Review of a minibinder against a Pseudonocardia helix-turn-helix protein

The starting design was an 89-residue helical minibinder set against a helix-turn-helix protein from Pseudonocardia, or possibly one domain of it. Binding was never measured; all structures and effects described here came from structure prediction.

Target: MIPQARPRRRELGEVPAAERSALRAGFGSVLAAERAALGWTGADLAHRVDAHPSTVRRLESGHRRPTTSMVWRLARALRPRGTIRDRVAVDQRLRAAAGGLLVVSETRPNRRRERVRAELEAAARAAGGPVVGDQSERLGPLVVAELAREFGTWA

Starting design: MDKERTEKLTEIFTEMVREYLEEKPDPEEYVEAIFIAIVVLAVLLALEFGIEREKVIGNKDEYKRIVLDSKDVDDAIKRAKEFFKKLKQ

Here is the predicted structure of the unmutated complex.
């Protein structure tokens, strides 16, 4: 059983031969099929995700392990006219095809979400001011509570 | 009701969400940011129209569906406004 890869300092050297074969047959095969269905070459896909053509080539051949961040970028590009649901479905399919060879991108702190929440709370407070009298004060805390609950659920 | 104020704040929220999405968040963060924008829009419209708290917060599952069925944040906001017009009836 191949252990799950963990983030490495810049790696990271070449992907071992057994992993290359597995990636080529799984993740690489699915990725190539998805872009081919759109009539795209590997270079076309690389351009759409703002990556060097060699990045897609190495992902498809198994010489580069996919990361969760790269998979999401690919999924969005592969459904350019689709819904957010369509892109999430492609993301999940690509992750499944990579299996245990998927590299989990370093988890970013939730500070970004907290900043967005704070900015939205401040804007909601400003918006609720004089138009509705004092109801903004009552709704402000409720908005904060809802965002905190939903944010924690999504995390 | 002040439509001009609501539209300005909606544009501000949309811009904040677009800036966040340029950080290339993972899919969960992507969906969540758009969901937050829709919830803030719903709160703003509730304040403008005097709509009860329960109508706003009781529809979070529908807001989640709206996000997933949308193409991007602009589409999600458009669909949310259409949904909210129905609640106003």

The binder's first helix laid Phe13, Met16 and Tyr20 along the target helix running from Val116 to Ala123. The following loop passed the target's Arg112, Arg73 and Trp72. In the second helix, binder Pro27 and Tyr30 rested on that tryptophan, while Val43, Leu44 and Leu47 met the target's Val143, Ala127 and Leu139. Binder residues 68 to 71, at the end of the third helix and just beyond, made backbone hydrogen bonds to the target's Ile84, Arg85 and Arg87. Each mutation was made on the parent sequence, meaning the best design up to that point.

For L47F, the predicted call was that binding stayed flat. Leu47, in the binder's second helix, had lain against the target's Leu139, and phenylalanine did the same. This hydrophobic contact apparently accepted a larger ring without rewarding it.

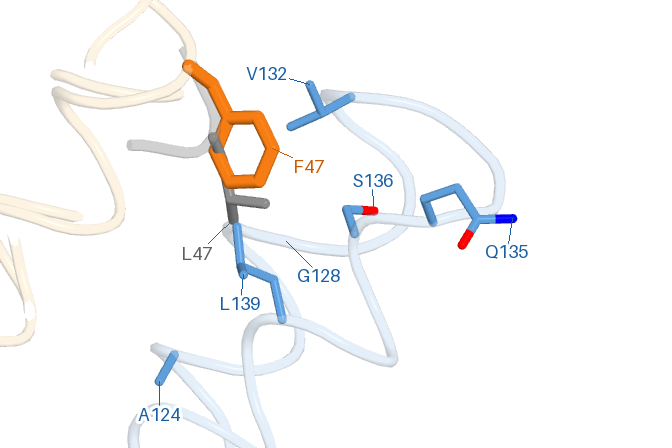
L47F near the target's Ser136 and Leu139, with the old side chain in gray, the new one in orange and target residues in blue. These views use one predicted model apiece and draw its polar contacts as dashes; the discussion ignores those that don't recur across predictions.

In silico, the affinity of E32I was on par with the parent sequence. Glu32, also in the second helix, had leaned on the target's Trp154, and isoleucine kept that contact as the binder shifted. A nonpolar side chain is a natural partner for tryptophan, but glutamate's methylene groups may already have served as well.

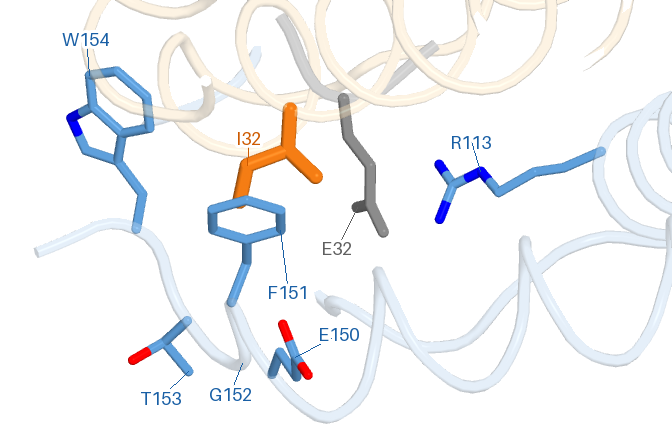
E32I with the target's Arg113, Phe151 and Trp154.

With E29D, modelled binding appeared unaffected. Glu29, early in the second helix, had formed a salt bridge with the target's Arg113. Aspartate, shorter by one carbon, only grazed the arginine in a shifted arrangement, which suggested that the bridge was dispensable.

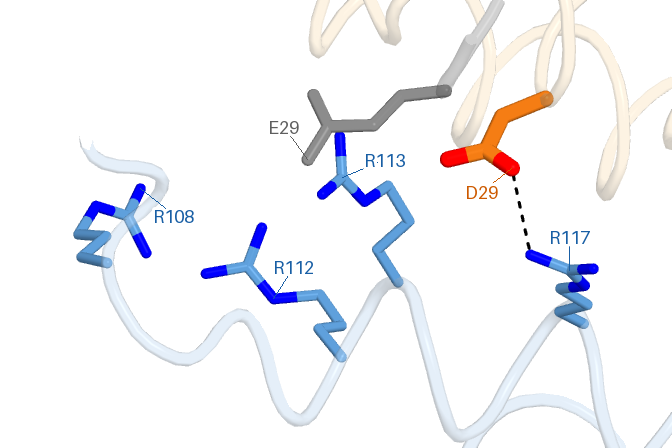
E29D with the target's Arg112, Arg113 and Arg117.

M16S moved predicted binding in neither direction. Met16, in the first helix, had covered the target's Glu119 and Leu120, whereas the small, polar serine just brushed Val116 as the binder repositioned. Giving up that much nonpolar surface might have carried a cost, but none showed.

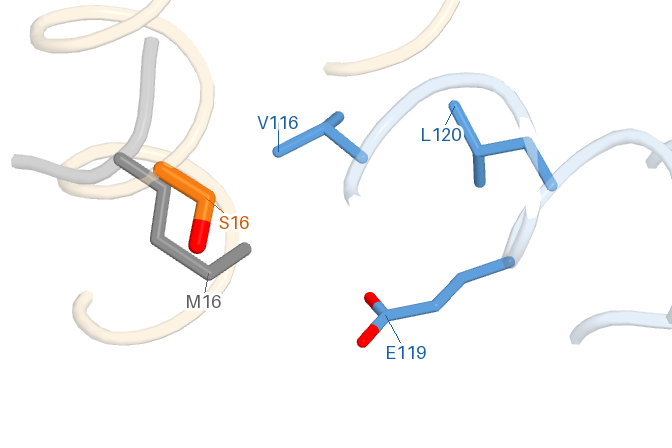
M16S with the target's Val116, Glu119 and Leu120.

The computed grip of E23D neither tightened nor loosened. Glu23, in the loop after the first helix, had rested against the target's Arg112, and the shorter aspartate found no lasting partner. The binder moved and its Pro27 picked up the target's Asp91, perhaps offsetting the loss.

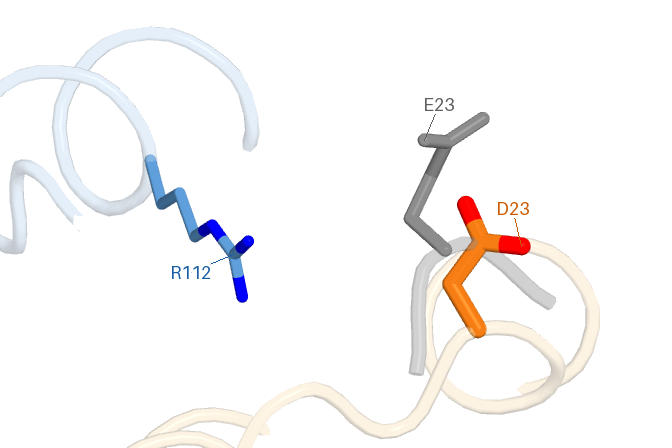
E23D with the target's Arg112.

K24D was predicted to be beneficial. Lys24, in the same loop, had placed a positive charge near the target's Arg73. With aspartate there, the binder resettled and formed a salt bridge to the target's Arg76. Replacing repulsion with attraction beside these arginines was the likely reason for the gain, and K24D became the parent sequence.

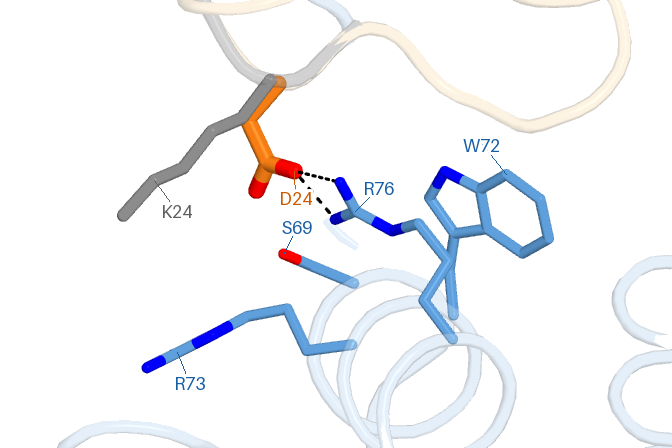
K24D with the target's Ser69, Trp72, Arg73 and Arg76.

The call for M16G was no change in predicted binding. Glycine gave up the methionine's contacts with the target's Glu119 and Leu120 and came only marginally close to Val116, while binder Val43 gained a contact with the target's Leu147. Together with the serine result, this implied that position 16 needed no large side chain.

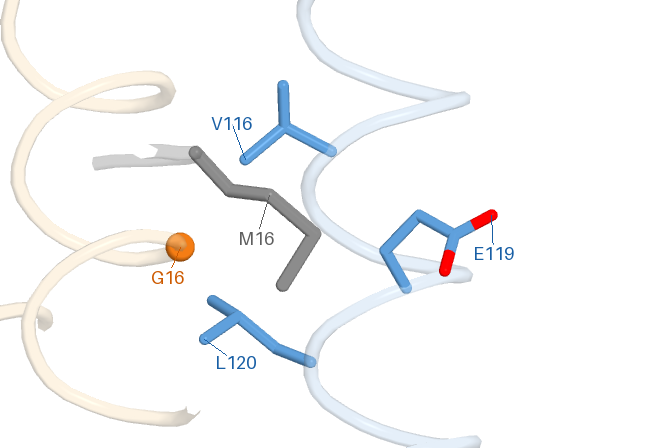
M16G with the target's Val116, Glu119 and Leu120.

The modelled affinity of E28L matched that of the parent sequence. Glu28, near the start of the second helix, had only skimmed the target's Trp154. Leucine settled against the ring as the binder shifted, but the chemically sensible pairing brought no clear return.

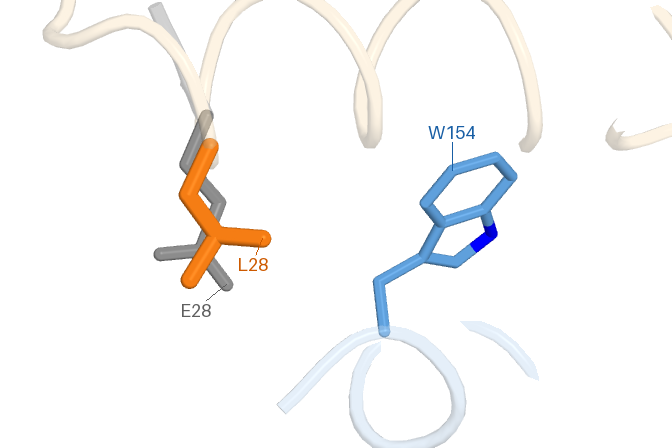
E28L with the target's Trp154.

When E29D was tried again, now alongside Asp24, predicted binding appeared unaffected. The salt bridge to the target's Arg113 disappeared, the binder moved, and Asp29 kept no consistent contact. The bridge thus seemed expendable in both backgrounds.

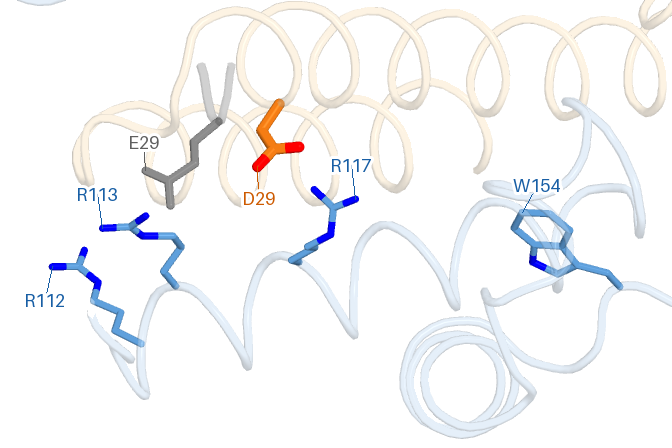
E29D with the target's Arg112, Arg113, Arg117 and Trp154.

E28A sent computed binding neither up nor down. Alanine lost the glutamate's faint contact with the target's Trp154 and made no other, so neither the charge nor the length of Glu28 seemed to matter in this parent.

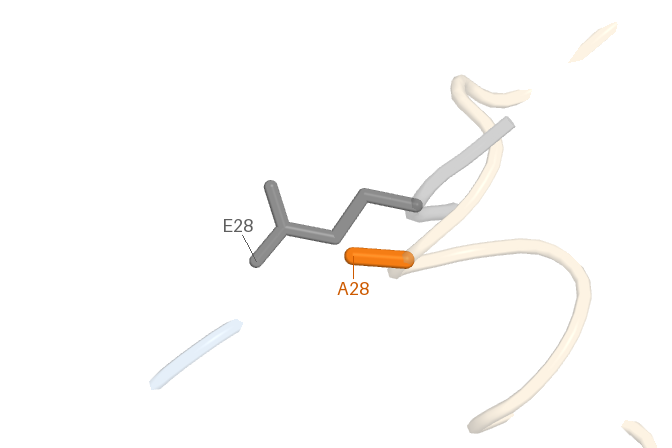
E28A, with no target residue near enough to be drawn.

With E28G, the predicted grip stayed about the same. Glycine also fell out of reach of the target's Trp154. As the binder shifted, its Glu19 met the target's Arg112 and its Met16 left Leu120. Leucine, alanine and glycine had all been tolerated, as would suit a position at the rim of the interface.

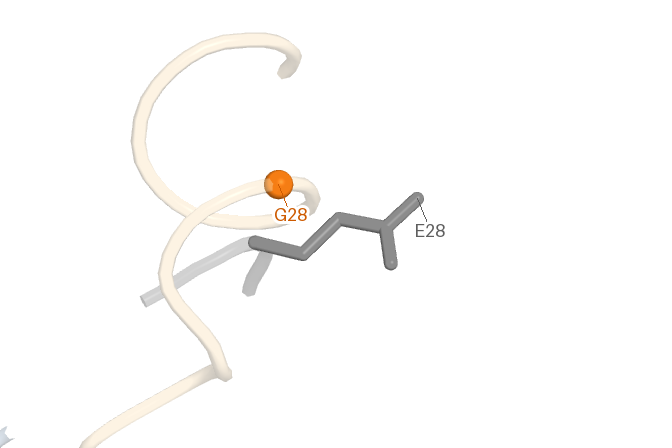
E28G, with no target residue close enough to show.

D72F was predicted to be severely detrimental. The binder's Asp72, in the loop after the third helix, had made only glancing contact with the target's Ile84, yet with phenylalanine the complex could not be modelled reliably. So light a contact did not explain the loss. The bulky ring may have disturbed the adjoining stretch that bonded to the target's backbone, and the parent sequence kept its aspartate.

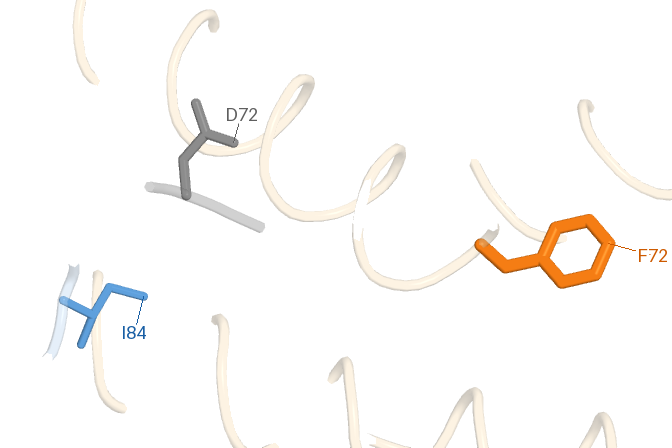
D72F laid onto the earlier design's pose, with the target's Ile84.

For R5N, the computed call was that binding held level. Arg5, early in the first helix, had brushed the target's Ala126, Gly129 and Pro130. The shorter, neutral asparagine made no persistent contact and the binder shifted, suggesting that this end of the helix contributed little.

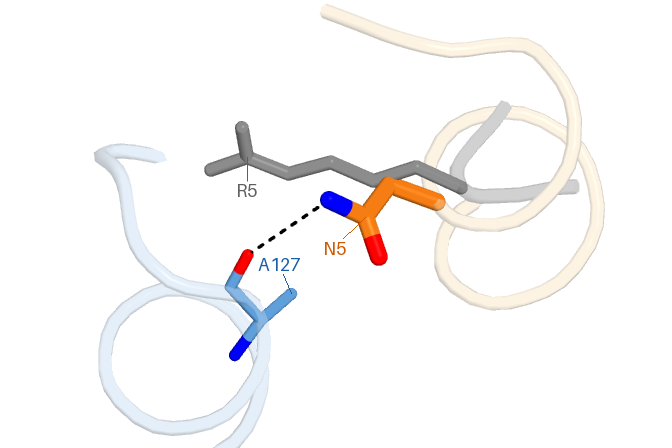
R5N near the target's Ala127, with the old binder laid onto the new pose.

In silico, the affinity of V67E fell far below that of the parent sequence. Val67, in the third helix, had been only lightly in touch with the target's Ile84, and glutamate left the binder without a trustworthy placement. Again the direct contact was too slight to account for the result. A charge may have been unwelcome beside the isoleucine, or the valine may have supported the binder's own fold, and it was retained.

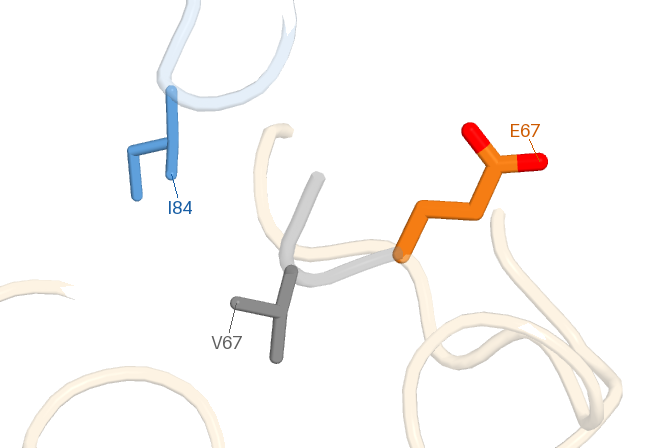
V67E laid onto the earlier design's pose, with the target's Ile84.

In the presence of V43I, predicted binding appeared unchanged. Val43, in the second helix, had sat against the target's Val143, while the slightly larger isoleucine met Ala127 in a shifted complex. Binder Tyr20 gained the target's Leu120 as Met16 lost it, and binder Ile36 reached the target's Ala124. The hydrophobic contacts seemed to have been redistributed with no net benefit.

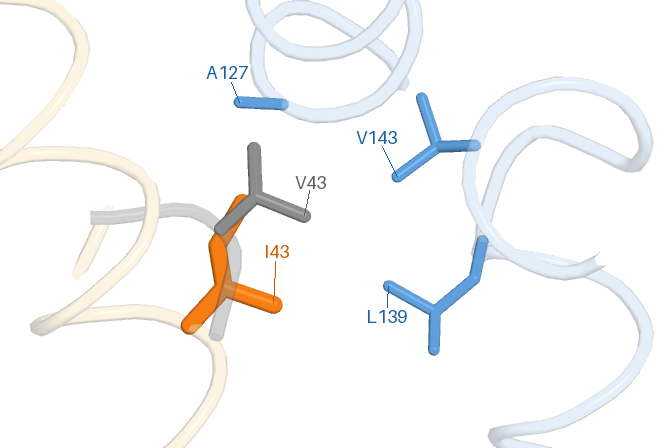
V43I with the target's Ala127, Leu139 and Val143.

P27S moved predicted binding upward. Pro27, at the start of the second helix, had rested on the target's Trp72. Serine kept that contact and added hydrogen bonds to the target's Asp91 and Arg95, plausibly because it offers a hydroxyl and a backbone NH that proline lacks. The binder and its preceding loop also found a new fit. Asp24 traded its salt bridge with the target's Arg76 for a hydrogen bond to Ser69, binder Asp26 touched and hydrogen-bonded to the target's Thr68, and binder Pro25 lost its backbone bond to Trp72. The gain may have reflected this whole rearrangement, and the mutation was kept.

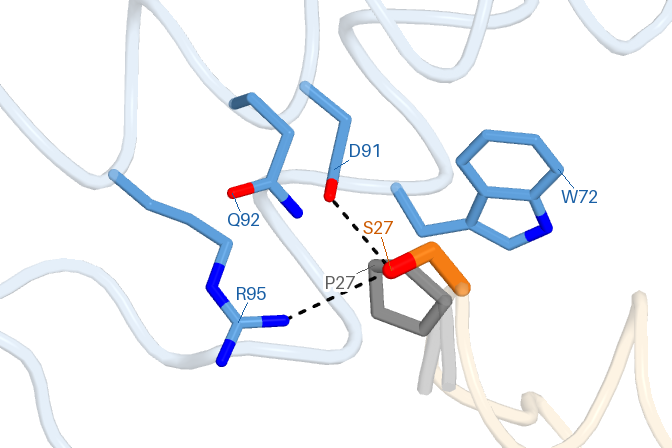
P27S with the target's Trp72, Asp91, Gln92 and Arg95.

The best design overall was K24D+P27S, which had a confidently modelled interface and was predicted to bind far better than the starting design.

Final design: MDKERTEKLTEIFTEMVREYLEEDPDSEEYVEAIFIAIVVLAVLLALEFGIEREKVIGNKDEYKRIVLDSKDVDDAIKRAKEFFKKLKQ

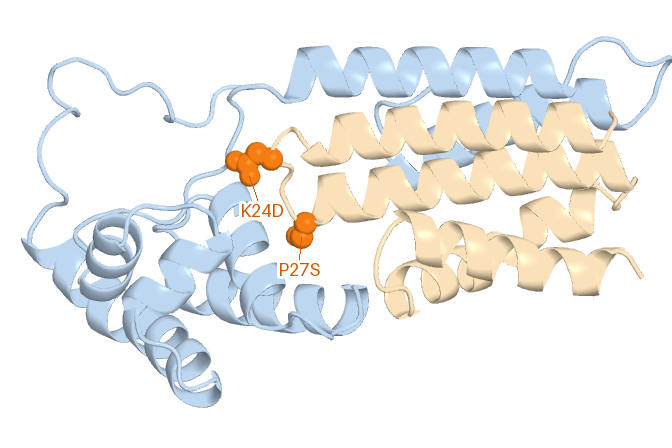
The final complex, with the target in pale blue, the binder in pale orange and the side chains changed by K24D+P27S as orange spheres.

The predictions favored a polar fit around the target's Trp72. Binder position 24 did better with aspartate than with lysine near the target's Arg73 and Arg76, although the particular salt bridge did not last. Position 27 did better with a small hydrogen-bonding side chain that reached the target's Asp91 and Arg95 while staying against the tryptophan, which binder Tyr30 also covered.

The final model also rested on nonpolar side chains at binder positions 13, 20, 36, 43 and 47, facing the target's Val116, Leu120, Ala123, Ala127, Val143, Leu147 and Phe151. Extra bulk at 43 or 47 brought no predicted benefit, and the other three were never varied. Also untested were the salt bridges from binder Lys60 and Lys64 to the target's Glu150 and from binder Asp69 to the target's Arg85. Binder positions 5, 16, 23, 28, 29 and 32 tolerated the substitutions tried, though Glu23, Glu28 and Glu32 all formed salt bridges in the final model and might matter more there.

The predictions favored leaving intact the backbone bonds from binder residues 68 to 71 to the target's Thr83, Ile84, Arg85 and Arg87, along with the flanking Val67 and Asp72. The changes to avoid were a negative charge at binder position 67, a bulky aromatic at 72 and a return to lysine at 24.